Designing a minibinder for a TetR C-terminal domain protein

The target is a tetracycline repressor TetR C-terminal domain-containing protein from Paenibacillus sp. J2TS4, possibly just one domain of it. The site is mostly helical, with some loop residues, and mixes hydrophobic side chains with polar and charged ones.

Target sequence: MAVLRRADIITILPQFLIDVIAAGFDDSQIPWIASILKNYVLGFVAEETRLVSWADQSDATPEQFSQEYQQMYSILPKEQFPNIIRLATYTTSTDWQQEFHFGLSVLIDGLSAKKP

The starting binder has 69 residues and meets the site with two helices: SEEAEIRRRARRRRKELTPLAMKARLALRKAVRALSKSSDGEEREELEAEIQRLTNRFLSYYFQILALP

Computed backbone of the complex, before any changes:
Amino acid sequence: MAVLRRADIITILPQFLIDVIAAGFDDSQIPWIASILKNYVLGFVAEETRLVSWADQSDATPEQFSQEYQQMYSILPKEQFPNIIRLATYTTSTDWQQEFHFGLSVLIDGLSAKKP
Amino acid sequence: SEEAEIRRRARRRRKELTPLAMKARLALRKAVRALSKSSDGEEREELEAEIQRLTNRFLSYYFQILALP
């Protein structure tokens, strides 16, 4: 069983890795690049799934959650916690598609900078 | 001009690829959710393999879109 599944996996190299090889990365780096990209995509999807499930259980709207979160930080002394207070509005207000593409583009730009 | 024709073909290809990438990402989300609910070892192994295939498929579409002029 496991041998057949391993052989099936080995016989098909996904196209994006063929593109990475063609860009001239060293063979030892190909599995690392695959891992970085796949872990980002999977990790983002898993976190997105978890947050959607949590929001459904709470019955709070995204606006209500964001407002409650911001109120929790608004009582802090601004002189001591200026960054947390300033960023609170962005922590709960997210465009999942925009955030996903931003992170993926950062990874790909980083890989482009390491091309031989 | 040849450059204008290349750009028109790229715009058409981008319109074709974008929904395929989005469909792969949606299917990946569905498979991840199914894995989180599964307790059957054989089902979990099949879902993990499907998740790998969907992740590879998404990234392949994504890279094809990035390669367009």
């Amino acid at each position: 069983m496991a041998v057949l599944r391993r052989a099936d996996i080995i016989t098909i190299l996904p196209q994006f890795l063929i593109d990475v090889i063609a860009a001239g990365f060293d063979d030892s780096q190909i599995p690392w690049i695959a891992s970085i990209l796949k872990n980002y995509v999977l990790g983002f999807v898993a976190e997105e799934t978890r947050l959607v499930s949590w929001a459904d259980q709470s019955d709070a709207t995204p606006e209500q959650f964001s407002q409650e979160y911001q109120q929790m930080y608004s009582i802090l002394p601004k002189e001591q916690f200026p960054n947390i207070i300033r960023l609170a509005t962005y922590t709960t207000s997210t465009d999942w598609q925009q955030e996903f593409h931003f992170g993926l583009s950062v990874l790909i730009d980083g890989l482009s900078a390491k091309k031989p | 001009s040849e450059e204008a024709e290349i750009r028109r073909r790229a715009r058409r290809r981008r319109k074709e690829l974008t929904p395929l990438a989005m469909k792969a990402r949606l299917a990946l989300r569905k498979a991840v959710r199914a894995l989180s609910k599964s307790s059957d070892g054989e089902e979990r192994e099949e879902l993990e393999a499907e998740i790998q295939r969907l992740t590879n498929r998404f990234l392949s579409y994504y890279f094809q879109i990035l390669a367009l002029p």

All structures and binding effects here are computed, not measured. Each step mutates the baseline, meaning the best design so far, and only improvements carry forward.

1. Binder Val32, on helix 1, rests against target Val45 and Ala46. Does V32S improve predicted binding, or is it a liability? It's a liability. No reliable binding position emerges, probably because a small, polar serine covers this nonpolar patch poorly.

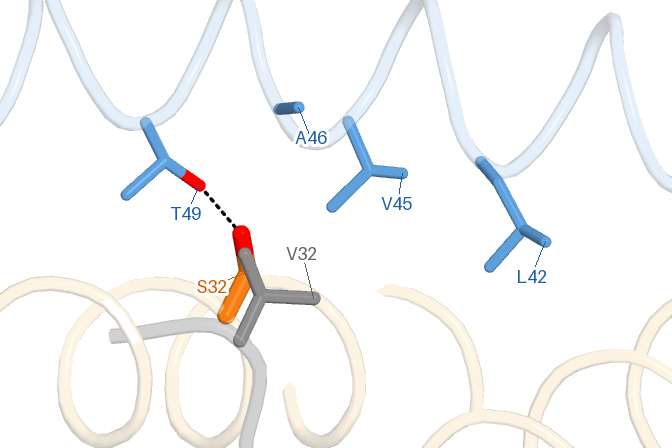
V32S near target Leu42, Val45, Ala46 and Thr49, with the old side chain gray, the new one orange and target residues blue. Only one of the repeated predictions is pictured each time, with dashes for its possible hydrogen bonds; a bond that most other predictions lack is treated as absent in the text.

2. Binder Glu45, on helix 2, forms a salt bridge with target Arg5. Were the binder to carry E45D, how would it fare? Likely on par with the baseline. The shorter aspartate keeps no lasting contact, which suggests the bridge is dispensable.

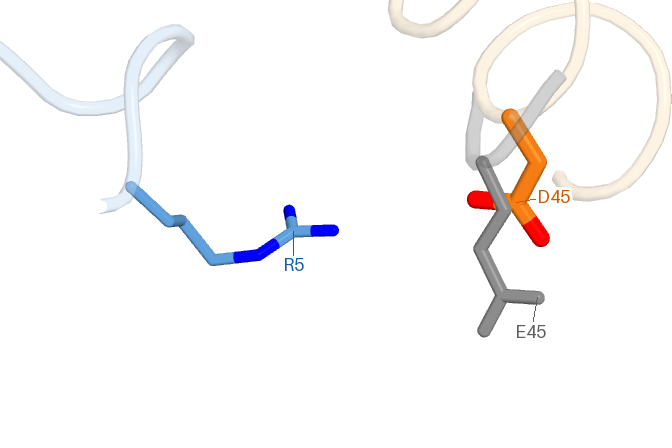
E45D beside target Arg5.

3. Binder Thr55, on helix 2, touches target Lys38 and Val41. With T55D, would the complex be more or less stable? Far less stable, by prediction. The variant has no dependable placement. Despite the nearby lysine, burying a charge beside valine probably costs too much.

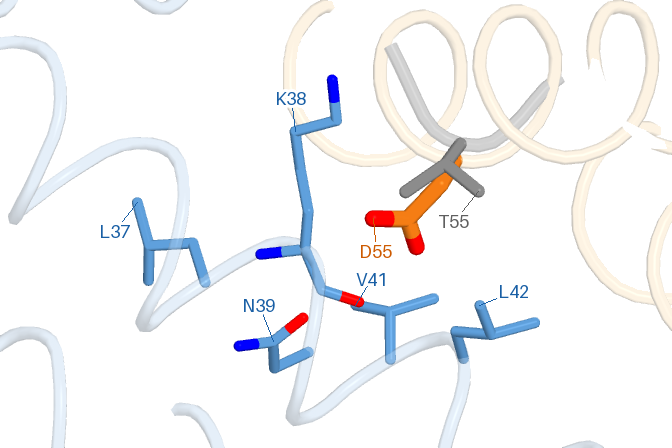
T55D laid onto the earlier pose, near target Leu37, Lys38, Val41 and Leu42.

4. Binder Glu45 pairs with target Arg5, while Phe58 on helix 2 nestles among target Val41, Phe100 and Leu104. Does E45R/F58W undermine what the baseline does well? Yes, predicted binding suffers badly. No convincing complex forms. Tryptophan may be too bulky and arginine may repel Arg5, but their effects cannot be separated.

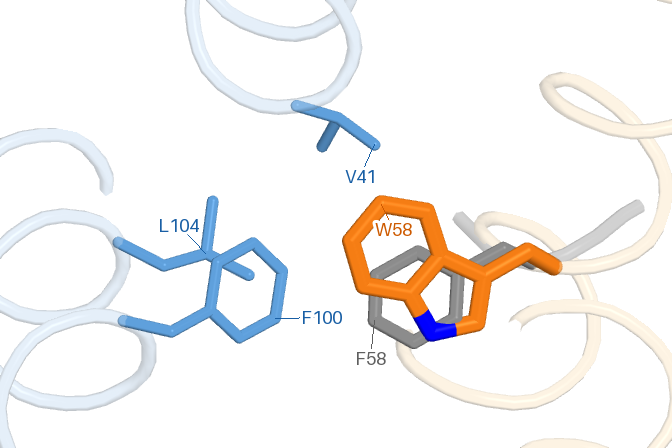
F58W laid onto the earlier pose, among target Val41, Phe100 and Leu104.

5. Binder Asn56, on helix 2, touches target Pro14 and Phe16 and hydrogen-bonds to Lys38. Does N56V help or hurt? It hurts predicted binding severely. The binder's placement becomes uncertain, perhaps because valine's branched side chain fits differently and cannot hydrogen-bond.

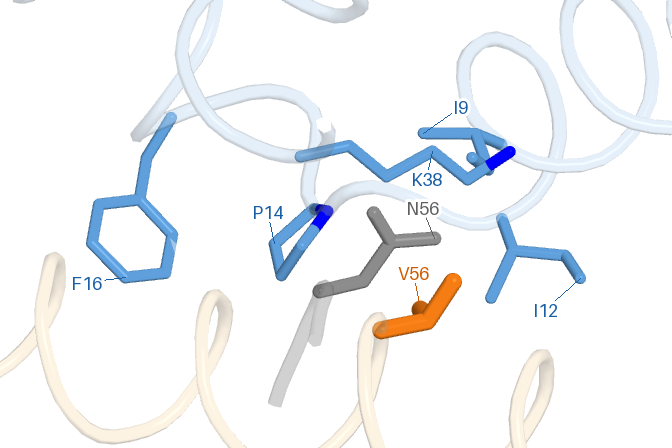
N56V near target Pro14, Phe16 and Lys38.

6. Binder Ala49, on helix 2, has no consistent partner on the target. How would a binder with A49M compare? Likely level with the baseline. Methionine reaches target Arg5, but that peripheral contact seems to add little.

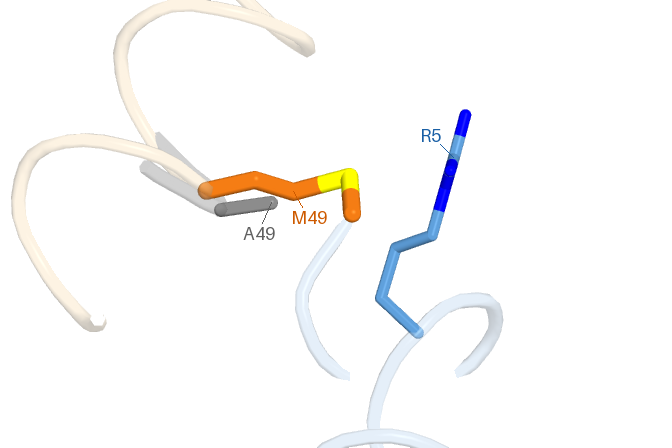
A49M beside target Arg5.

7. Binder Ile51, on helix 2, leans on target Leu42. Would I51L make the complex more or less stable? Less stable, in the prediction. No trustworthy arrangement emerges. The two side chains are the same size, so the difference may lie in where they branch.

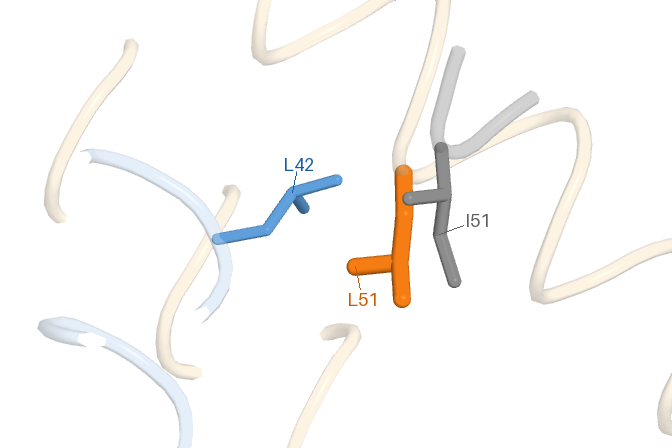
I51L beside target Leu42.

8. Binder Glu42, on helix 2, makes no sustained target contact. Does E42K undermine the baseline? No, it is expected to keep pace. Lysine finds no partner either, which probably explains why reversing the charge matters so little.

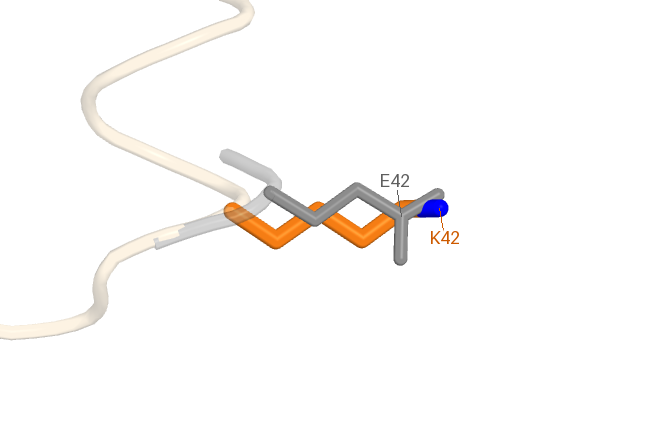
E42K, with no target residue close enough to draw.

9. Binder Arg33, on helix 1, touches target Thr49, and Phe63, on helix 2, lies against target Phe16, Leu37 and Ile108. Is R33N/F63A an improvement or a liability? It improves predicted binding and becomes the baseline. Asn33 still touches Thr49, Ala63 keeps only Phe16, and the binder shifts. Its Arg14 gains a salt bridge to target Asp109, while its Met22 and Leu28 reach target Phe100 and Val41. Contacts with target Ala46 and Leu42 go, as does binder Gln52's hydrogen bond to Lys38. Removing the ring may let the helices settle differently, though neither mutation is tested alone.

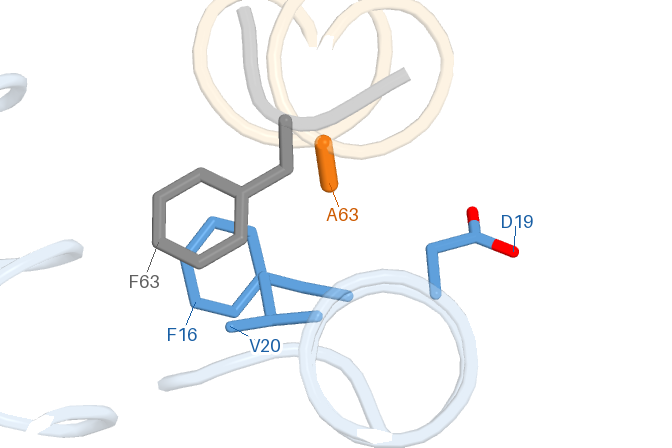
F63A near target Phe16, Asp19 and Val20, with the old binder laid onto the new pose.

10. Binder Arg25, on helix 1, touches target Val41 and Phe100 and forms a salt bridge with Glu48. How would the binder fare with R25Y? Likely better, so the mutation joins the baseline. Tyrosine meets target Phe44, Val45, Glu48, Gln97 and Phe100, and hydrogen-bonds to Glu48. Binder Met22 gains target Gln97 and His101, and binder Leu26 gains Gln97, although binder Arg29 leaves Val45. The ring plausibly covers this largely hydrophobic surface better, while its hydroxyl preserves a polar link.

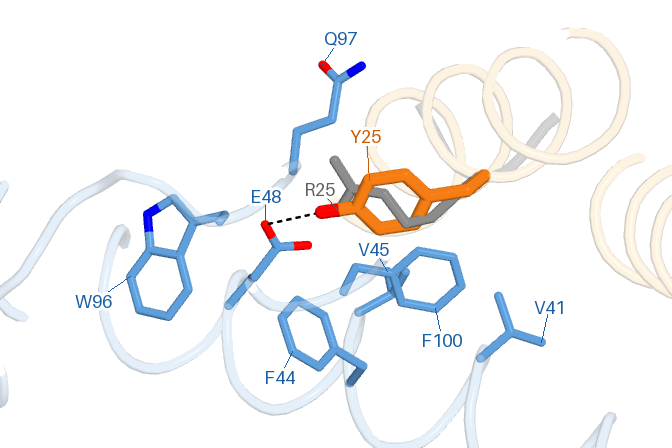
R25Y among target Phe44, Val45, Glu48, Gln97 and Phe100.

11. Binder Gln64, on helix 2, grazes target Asp19, and the backbone of binder Leu68, in the terminal loop, hydrogen-bonds to target Lys115. Would Q64M/L68F leave the complex more or less stable? Less stable, as modelled. Both contacts persist, but binder Leu66 loses target Ile108. The mutations may disturb packing at the helix end, though neither can be blamed individually.

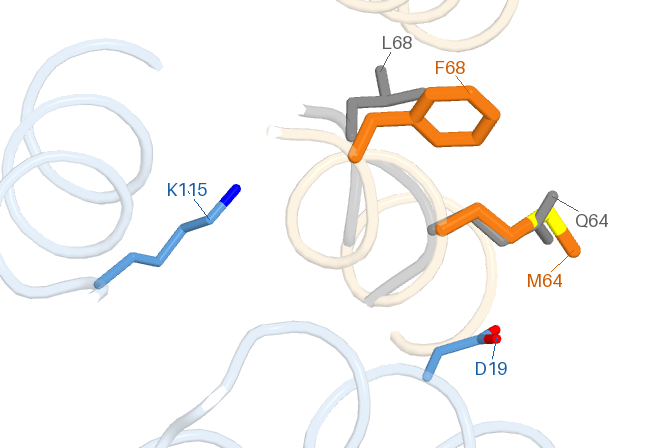
Q64M/L68F near target Asp19 and Lys115.

12. Binder Leu59, on helix 2, sits against target Phe16, Leu37 and Lys38. Does L59I undermine that fit? No, predicted binding keeps pace. Isoleucine retains those partners and adds target Leu13. Binder Gln52 and Tyr62 gain target Leu4 and Leu37, while binder Phe58 and Leu66 lose target Leu37 and Phe25. The exchanges appear to cancel, and Leu59 stays.

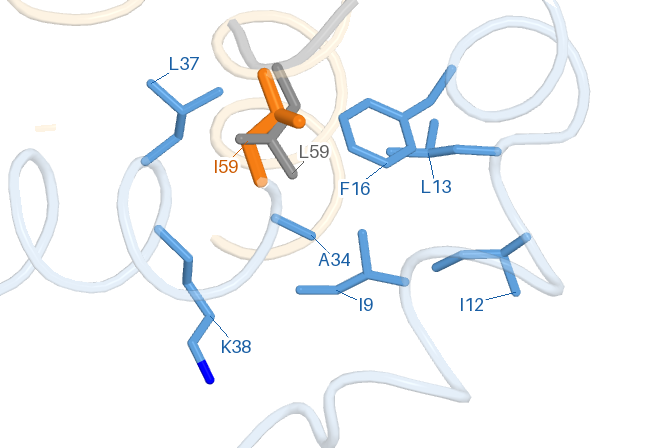
L59I among target Leu13, Phe16, Leu37 and Lys38.

13. Binder Tyr62, on helix 2, contacts target Leu104 and Ile108. Does Y62V improve predicted binding, or is it a liability? It improves it and is carried forward. Valine touches target Leu37 and Ile108, binder Arg14 and Ile65 also reach Ile108, and binder Leu59 reaches target Ala34. A compact hydrophobic side chain probably lets its neighbors come closer.

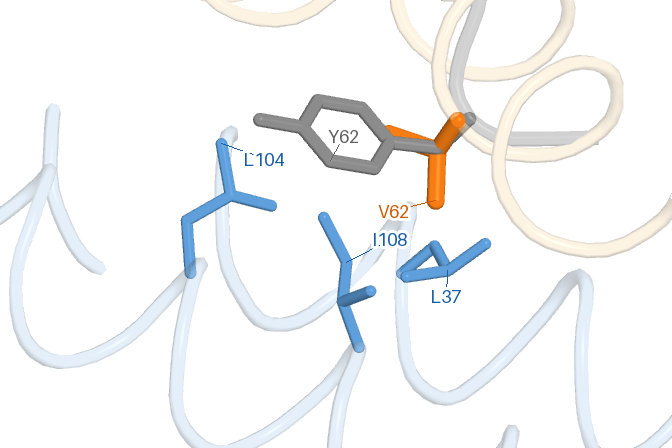
Y62V near target Leu37, Leu104 and Ile108.

14. Binder Phe58 now touches target Leu37, Val41, Phe100 and Leu104. Were the binder to carry F58L, how would it fare? Likely on par, so Phe58 stays. Leucine keeps Val41 and Phe100, and binder Val62 picks up Leu104. Binder Leu28 moves from target Val41 to Val45, while binder Tyr25 and Leu59 lose target Val41 and Ala34. Repacking seems to compensate for the smaller side chain.

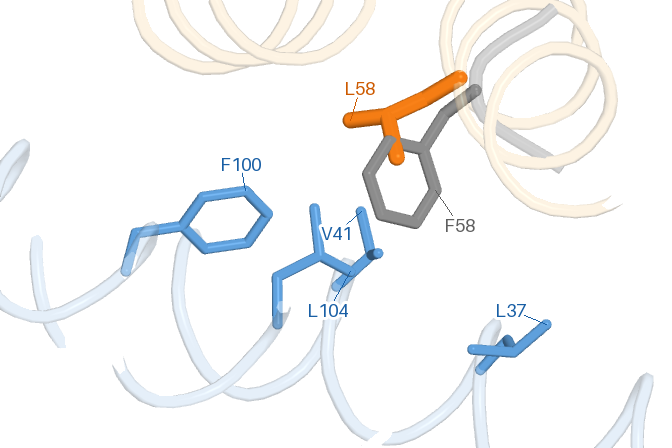
F58L among target Leu37, Val41, Phe100 and Leu104.

15. Binder Arg29, on helix 1, forms a salt bridge with target Glu48, and binder Asn56 now touches target Leu13 and hydrogen-bonds to the backbone of Thr11. Would R29K/N56Q make the complex more or less stable? About equally stable by prediction, so the baseline stands. Lysine keeps the bridge, and glutamine keeps Leu13 without the hydrogen bond, suggesting that this bond is not essential.

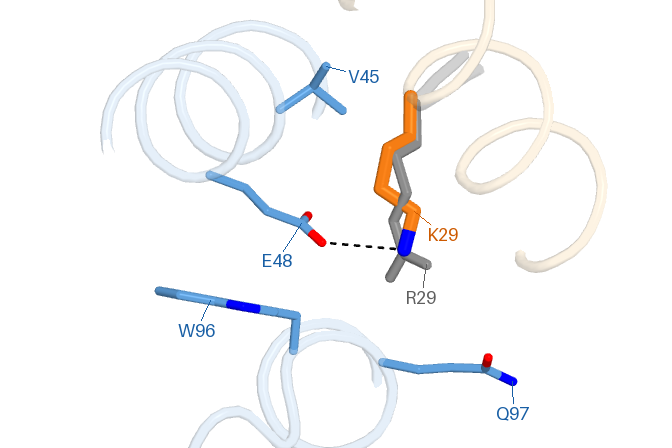
R29K near target Val45, Glu48, Trp96 and Gln97.

16. Binder Tyr25 contacts target Val41, Phe44, Val45, Gln97 and Phe100 and hydrogen-bonds to Glu48, while binder Leu68's backbone bonds to target Lys115. Does Y25F/L68Q undermine the baseline? No, it keeps pace in the prediction, but is not adopted. Phenylalanine retains the hydrophobic partners and loses Glu48 and Gln97, the backbone bond survives, and binder Leu59 loses target Ala34. The ring therefore seems to matter more than its hydroxyl.

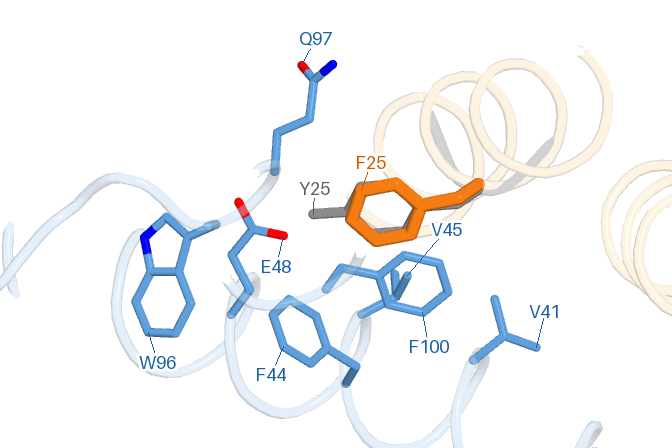
Y25F among target Val41, Phe44, Val45, Glu48 and Phe100.

The best design overall carries R25Y/R33N/Y62V/F63A. Its interface is modelled with confidence, and it is predicted to bind far better than the start.

Final sequence: SEEAEIRRRARRRRKELTPLAMKAYLALRKAVNALSKSSDGEEREELEAEIQRLTNRFLSYVAQILALP

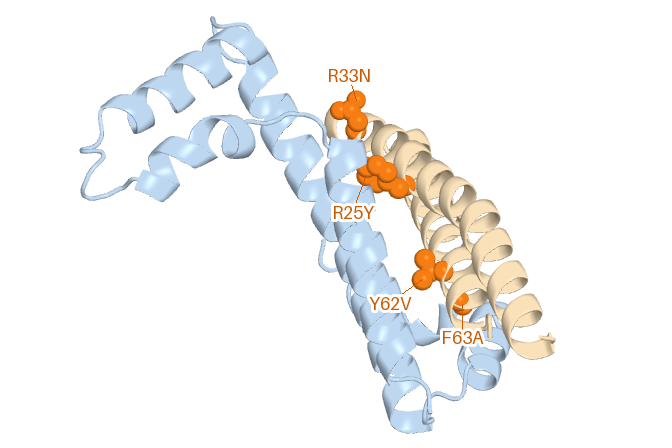
The final complex, with the target pale blue, the binder pale orange and side chains that differ from the start as orange spheres.

So what does this target want? The predictions favor hydrophobic side chains sized to their surroundings. On binder helix 1, that means an aromatic ring at position 25 against target Val41, Phe44, Val45 and Phe100. On helix 2, it means phenylalanine or leucine at 58, leucine or isoleucine at 59, and a compact valine at 62 facing target Leu37 and Ile108. Alanine at 63 is favored too, at least together with asparagine at 33.

Around this core, the favored designs pair binder Arg14 with target Asp109, place a positive residue at 29 beside target Glu48, and keep an amide side chain at 56. In the starting pose, the predictions argue against serine at 32, leucine at 51, aspartate at 55, valine at 56 and the E45R/F58W pair. In the shifted pose, they argue against Q64M/L68F, which adds hydrophobic bulk without finding new target surface to cover.